# Designing a minibinder against a Chloroflexota nucleotidyltransferase domain

Target sequence: MISPEKMAEYRRTAQKRQATAVAKLDERFALGQTIARELADLLRADFGAEQVFLFGSLTDRDLFHTRSDIDLAAWGIAEGRYLAAVAAVTGHQTAFSVDLVRLVETEGIAL

Starting binder sequence: QEEEEEEESVEVLEEKFNEIIQALKELYKKAKSKILKEIIKAFIEKFPRNFSSAKSRRSKRAVLRKARDNEISFKKAIAQQ

Backbone model:
Amino acid sequence: MISPEKMAEYRRTAQKRQATAVAKLDERFALGQTIARELADLLRADFGAEQVFLFGSLTDRDLFHTRSDIDLAAWGIAEGRYLAAVAAVTGHQTAFSVDLVRLVETEGIAL
Amino acid sequence: QEEEEEEESVEVLEEKFNEIIQALKELYKKAKSKILKEIIKAFIEKFPRNFSSAKSRRSKRAVLRKARDNEISFKKAIAQQ
Repeated sequence: MISPEKMAEYRRTAQKRQATAVAKLDERFALGQTIARELADLLRADFGAEQVFLFGSLTDRDLFHTRSDIDLAAWGIAEGRYLAAVAAVTGHQTAFSVDLVRLVETEGIAL
Repeated sequence: QEEEEEEESVEVLEEKFNEIIQALKELYKKAKSKILKEIIKAFIEKFPRNFSSAKSRRSKRAVLRKARDNEISFKKAIAQQ
């Protein structure tokens, strides 16, 4: 049988753990956005990227979780340089997995 | 918070995959921004490969989680247009 005092202690401990987890997640979200900007700079500087876009869970704190990766889309990366660009953004840091999408010029947008 | 340890059958995971891919195709049709349409299109091409290449149920669940997150993010972007 658990006393009211023990239940209150358990509740306070649980609330403290949640607050700590939220603070850590906020820090990780900000770190992810900082790294995403660094990767965009790298892609523009070294791989000919013209425009780089962030998408996915780093665009919305409510979607973000500890295992979220960095999702980037980029125009201007030549097909023959794509795998090197993936290797470079992956090897730049180890805090996040990076998903790089190479956007290609498209025709056939519905008229 | 505890990770989801529920062991789902491969059949359930494939059903979730089919739901998400259909939802993504609908979002592609609804998106008005050329940039957003191209991002959604590129993800529609990549997602089936990632799901098929995932060797374990755990990795398949990770692929599905990411796809759900992207679906929600795309829905929000479309709603703001």

The target is a nucleotidyltransferase domain-containing protein from Chloroflexota, possibly just one domain of it, and the binder has 81 residues. All structures and binding outcomes here are computed predictions, with nothing measured in the laboratory.

The target site includes strand residues F53, A73 and W75, with F55 in a loop. It also has acidic residues: D71 and D99 in strands, D60 and D69 in loops. The starting binder meets it with helices 3 and 4. Each trial makes one or more swaps in the working design, the best so far, and is compared with it.

## Trial 1: E7K

Binder E7, in helix 1, has no steady contact with the target. Predicted affinity following E7K turns out about the same. The lysine finds no partner either, so the charge reversal is probably too remote to matter. The starting binder remains the working design.

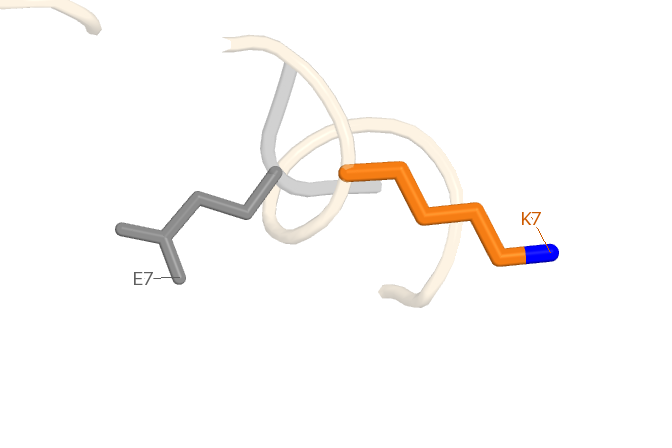
Binder swap E7K, with the old side chain gray and the new one orange; target residues, blue in close-ups, are too distant to appear. Throughout, dashed lines are the polar contacts of just the one model drawn; a bond that most other predictions lack is treated as absent in the text.

## Trial 2: E38Q/K66R/S73T

Binder E38, in helix 3, lies against target W75 and T106 and hydrogen-bonds to T106. In helix 4, K66 forms salt bridges with target D69, D71 and D99, while S73 touches target G56 and hydrogen-bonds to T59.

For this binder, the combination is predicted to hinder binding. Q38 hydrogen-bonds to the target's V104 backbone, R66 bridges only to target D69, and T73 rests on G56 and L63. The lost salt bridges are a plausible cause, but no swap is tested separately. The set is dropped.

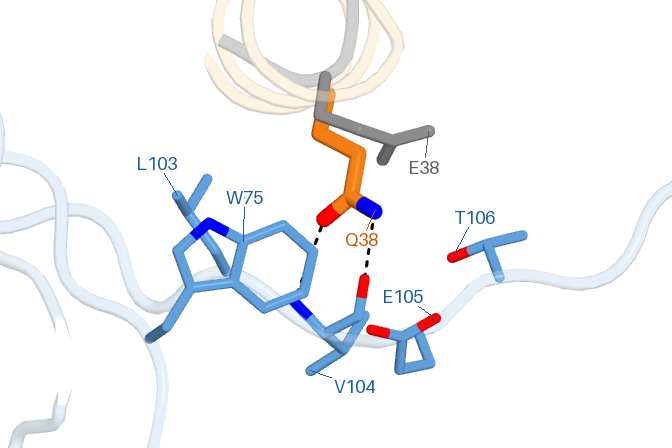
Binder swap E38Q with target W75, L103, V104, E105 and T106.

## Trial 3: E38L

Binder E38, the glutamate against target W75 and T106, now becomes leucine. In the model, E38L makes the binder bind better. L38 keeps the W75 contact, and binder K41 picks up a hydrogen bond to T106. A hydrocarbon side chain probably suits the tryptophan better than a carboxylate, which is costly to strip of water. E38L joins the working design.

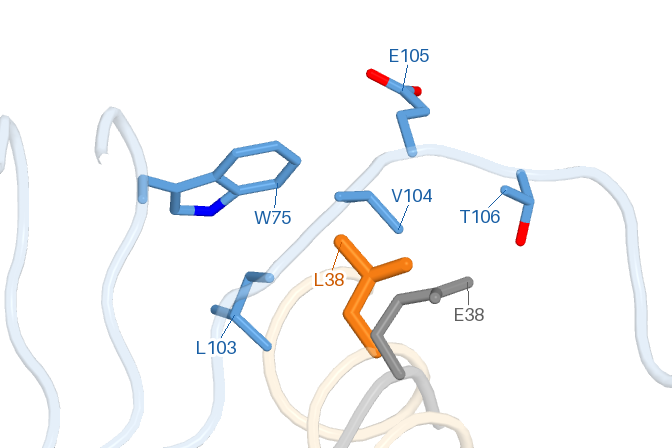
Binder swap E38L with target W75, L103, V104, E105 and T106.

## Trial 4: N50R

Binder N50, in helix 3, has no stable partner on the target. Incorporating N50R is expected to leave affinity about where it was. R50 does form a salt bridge with target D99, but binder K46 and K66 already pair with that aspartate, so another positive charge may add little. The swap is not kept.

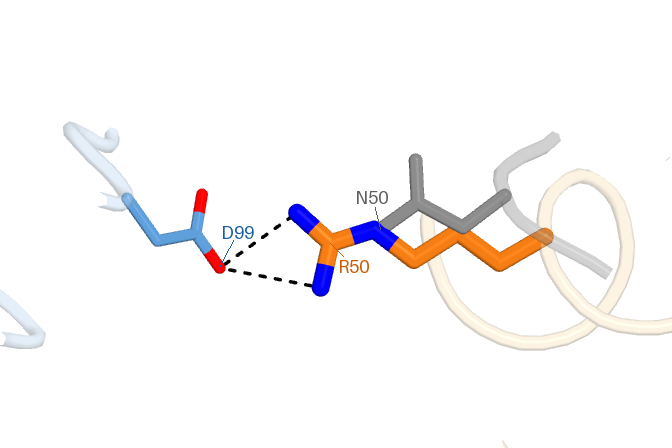
Binder swap N50R with target D99.

## Trial 5: K41A

Binder K41, in helix 3, hydrogen-bonds to target T106 and the G108 backbone and lies along G108 and I109. Computed affinity following K41A is essentially unchanged. A41 retains only the I109 contact, which suggests that the lysine's hydrogen bonds to this loop are worth little. The working design keeps K41.

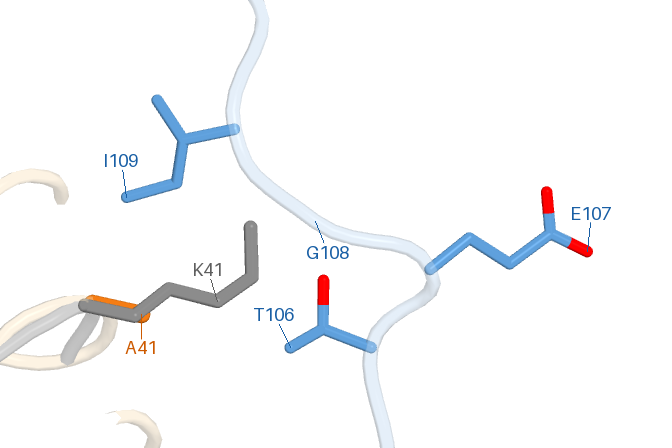
Binder swap K41A with target T106, E107, G108 and I109.

## Trial 6: K76F

Binder K76, in helix 4, sits against target D60 and forms a salt bridge with it. For this binder, K76F is predicted to hinder binding severely. F76 settles on target L63 and the bridge disappears, as does one between binder K34 and target E105. The new hydrophobic contact apparently cannot replace the charge pairing. K76 stays.

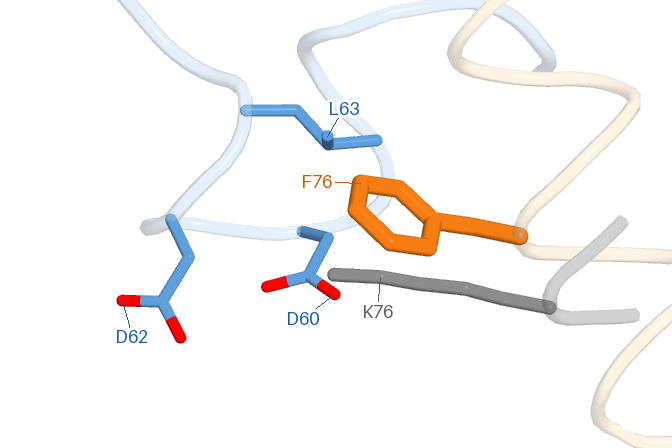
Binder swap K76F with target D60, D62 and L63.

## Trial 7: K34E/I35L/K46F

All three positions lie in helix 3. Binder K34 pairs with target E105, I35 rests on F53 and W75, and K46 bridges to D99 and hydrogen-bonds to the L100 backbone.

Together these swaps make the binder bind far worse in the prediction, and no reliable bound arrangement emerges. Removing positive charges that face acidic residues could be responsible, but the swaps cannot be separated. None is kept.

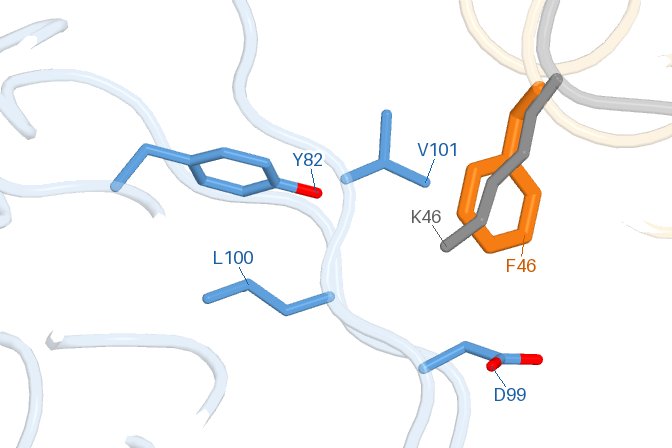
Binder swap K46F with target Y82, D99, L100 and V101.

## Trial 8: N70L

Binder N70, in helix 4, only grazes target F55, G56, S57 and D71. Incorporating N70L is predicted to boost affinity. L70 packs against F55, and so now does binder F43. Binder I35 and L38 also reach target L103, while a few contacts elsewhere fade. Leucine probably completes a hydrophobic cluster around the F55 ring that a polar amide serves poorly. N70L joins E38L in the working design.

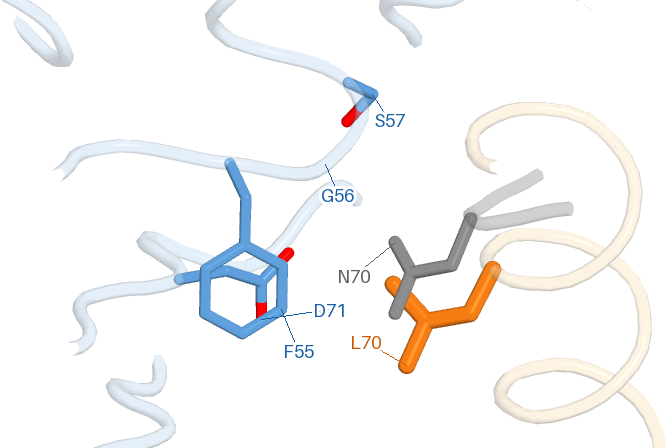
Binder swap N70L with target F55, G56, S57 and D71.

## Trial 9: F74Y

Binder F74, in helix 4, also lies against target F55. Modelled affinity following F74Y turns out much lower. Y74 hardly reaches F55, and binder L38 loses target L103. Tyrosine adds just a hydroxyl, but that group needs room and a hydrogen-bond partner, and this spot may offer neither. F74 stays.

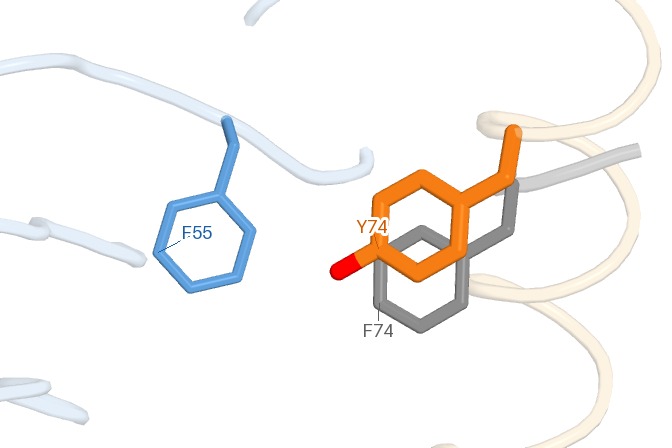
Binder swap F74Y with target F55.

## Trial 10: L70S

Binder L70, packed against target F55, becomes serine. For this binder, L70S is predicted to hinder binding greatly. S70 only brushes F55, G56 and D71, and binder F43 loses target D99 and V101. As with asparagine, a small polar side chain seems to leave the cluster incomplete. L70 stays.

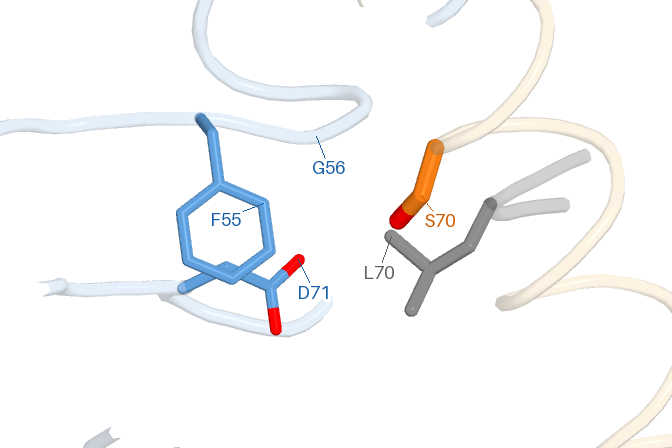
Binder swap L70S with target F55, G56 and D71.

## Trial 11: K66Y

Binder K66 forms salt bridges with target D69, D71 and D99. By the prediction, K66Y makes the binder bind far worse, and the variant cannot be placed on the target with confidence. Neutral, bulky tyrosine cannot balance the clustered aspartates, which likely explains the loss. Because the swap is made alone, it ties the effect to position 66. The lysine stays.

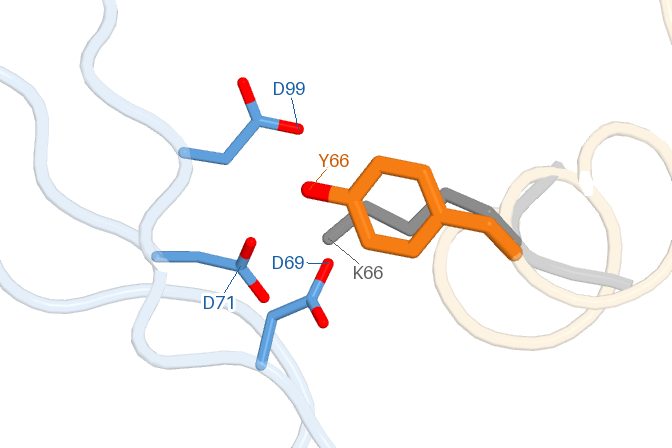
Binder swap K66Y, laid onto the earlier design's pose, with target D69, D71 and D99.

## Trial 12: F43R/K66N/L70N

Binder F43, in helix 3, covers target F55, D99 and V101. K66 pairs with the clustered aspartates, and L70 rests on F55.

Incorporating these swaps is expected to reduce affinity sharply. R43 touches F55 and bridges to target D71 and D99, N66 hydrogen-bonds to target D69, and N70 touches F55 and hydrogen-bonds to D71. These polar contacts apparently fail to replace the lysine and the hydrophobic packing, though each swap's share is unknown. The set is dropped.

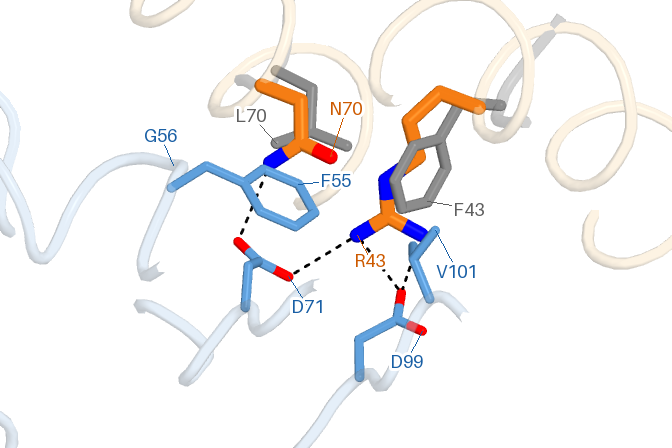
Binder swaps F43R and L70N with target F55, G56, D71, D99 and V101.

## Trial 13: K46V/D69H/I72V

Binder K46 bridges to target D99. In helix 4, the binder's own D69 hydrogen-bonds to target H65, and I72 skims target L63.

Predicted affinity following these swaps is much lower. V46 has no steady contact, H69 barely meets H65, and V72 still skims L63. The lost salt bridge and hydrogen bond may both matter, but the trial cannot distinguish them. The working design is unchanged.

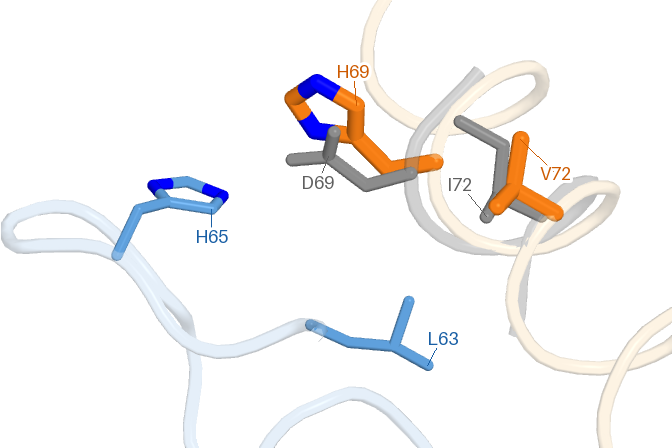
Binder swaps D69H and I72V with target L63 and H65.

## Trial 14: K41V/K66F/L70K

Binder K41 now only grazes target I109, while K66 pairs with the aspartates and L70 with F55.

For this binder, the combination is predicted to hinder binding badly. V41 packs against I109, F66 scarcely touches target D69, and K70 bridges to target D69 and D71. Binder F43 loses F55, D99 and V101. Shifting the lysine to position 70 restores some charge pairing, but seemingly at the cost of the hydrophobic cluster. The set is dropped.

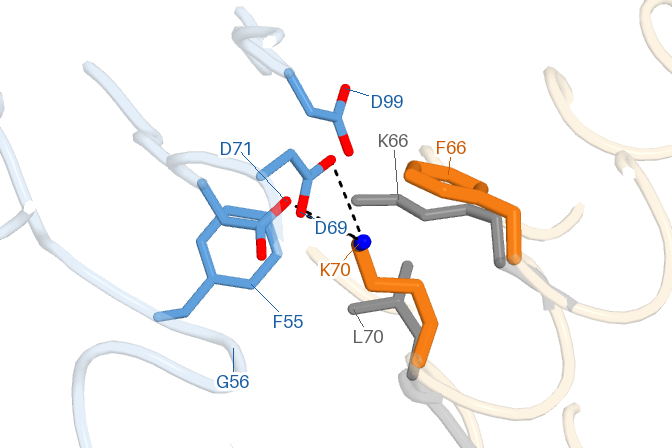
Binder swaps L70K and K66F with target F55, G56, D69, D71 and D99.

## Trial 15: K41A/N50R/A62R

Binder K41 grazes target I109, while N50 and the helix 4 residue A62 have no steady target contacts.

In the model, these swaps make the binder bind better. A41 still grazes I109, R50 bridges to target D99 as binder K46 lets go of it, and R62 finds no lasting partner. The contacts do not explain the gain. K41A and N50R were each neutral in an earlier design and A62R is never tried alone, so none can take the credit. All three enter the working design.

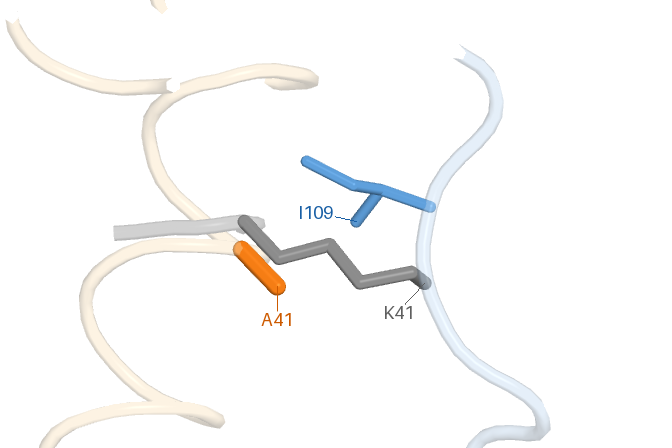
Binder swap K41A with target I109.

## Trial 16: Y28E/K34R/R65A

Binder Y28, in helix 2, rests on target I109. K34 now lacks a steady partner, and R65, in helix 4, brushes target H65.

Incorporating these swaps is not expected to alter affinity appreciably. E28 and A65 make no steady contact, while R34 bridges to target E105. The changes may each be minor, or they may cancel. None is kept.

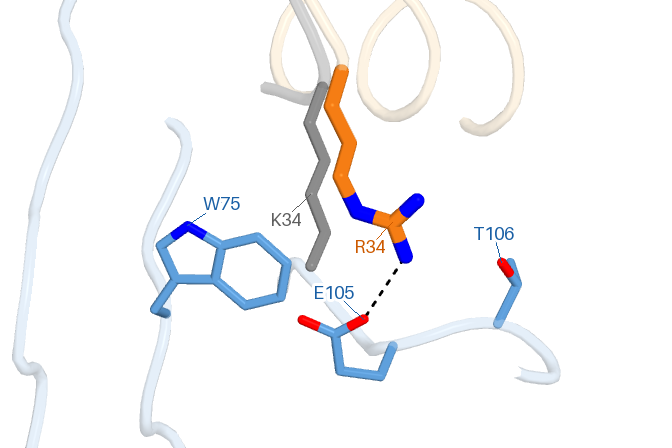
Binder swap K34R with target W75, E105 and T106.

## Trial 17: K25V/K34Y/I72D

Binder K25, in helix 2, lies against target L111, K34 is unpaired, and I72 skims target L63.

Computed affinity following these swaps turns out about the same. Y34 packs against target W75 and hydrogen-bonds to E105, while V25 and D72 only brush L111 and L63, respectively. These positions appear tolerant, although offsetting effects are possible. The working design stands.

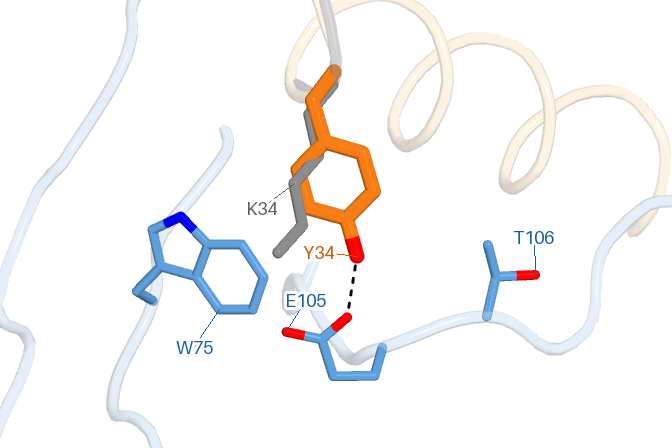
Binder swap K34Y with target W75, E105 and T106.

## Trial 18: I35A

Binder I35 contacts target F53, W75 and L103. For this binder, I35A is predicted to be roughly binding-neutral. A35 retains only F53, so the other contacts seem dispensable, perhaps because binder L38 also covers W75 and L103. The swap is not kept.

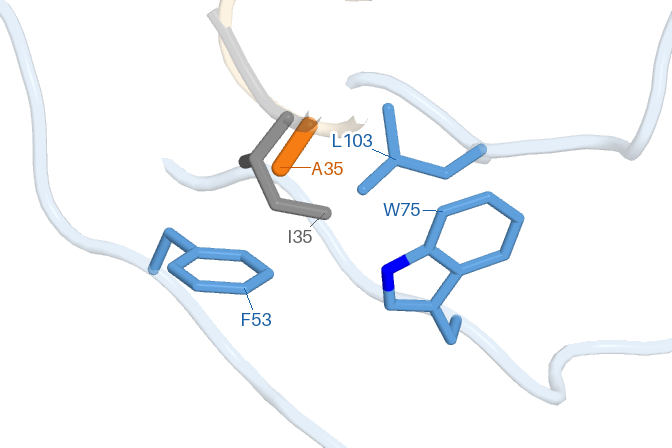
Binder swap I35A with target F53, W75 and L103.

## The final design

The best design overall comes from trial 15 and carries E38L/K41A/N50R/A62R/N70L. It is predicted to bind far better than the starting binder, with a confidently modelled interface.

Final binder sequence: QEEEEEEESVEVLEEKFNEIIQALKELYKKAKSKILKLIIAAFIEKFPRRFSSAKSRRSKRRVLRKARDLEISFKKAIAQQ

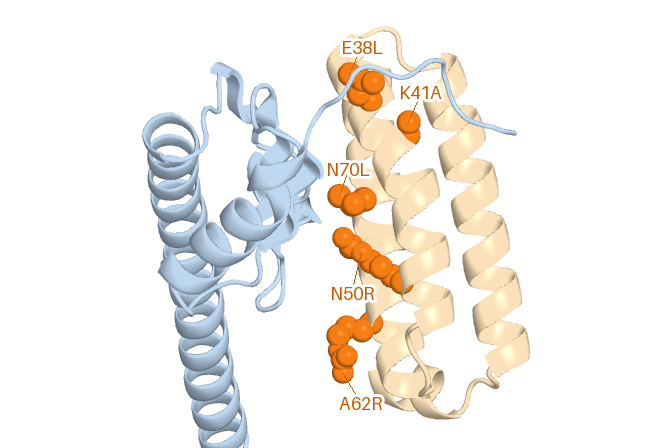
The final complex, with the target pale blue, the binder pale orange and side chains that differ from the start as orange spheres.

## What this target wants from a binder

The predictions favor hydrophobic side chains around target F55 and W75. Leucine at binder position 70 joins I39 and F43 on F55, phenylalanine is preferred to tyrosine at 74, and leucine at 38 suits W75.

They also favor positive charge facing the target's aspartates: lysine at binder position 66 for D69, D71 and D99, and lysine at 76 for D60. Every variant replacing K66 fares worse, even the one with arginine, though only tyrosine is tested alone. Binder positions 7, 35 and 41 tolerate the single swaps tried, and a new salt bridge from position 50 brings no predicted gain by itself.

The changes to avoid, on these predictions, are aromatic rings in place of K66 or K76, polar or charged residues at 70, and an added hydroxyl at 74.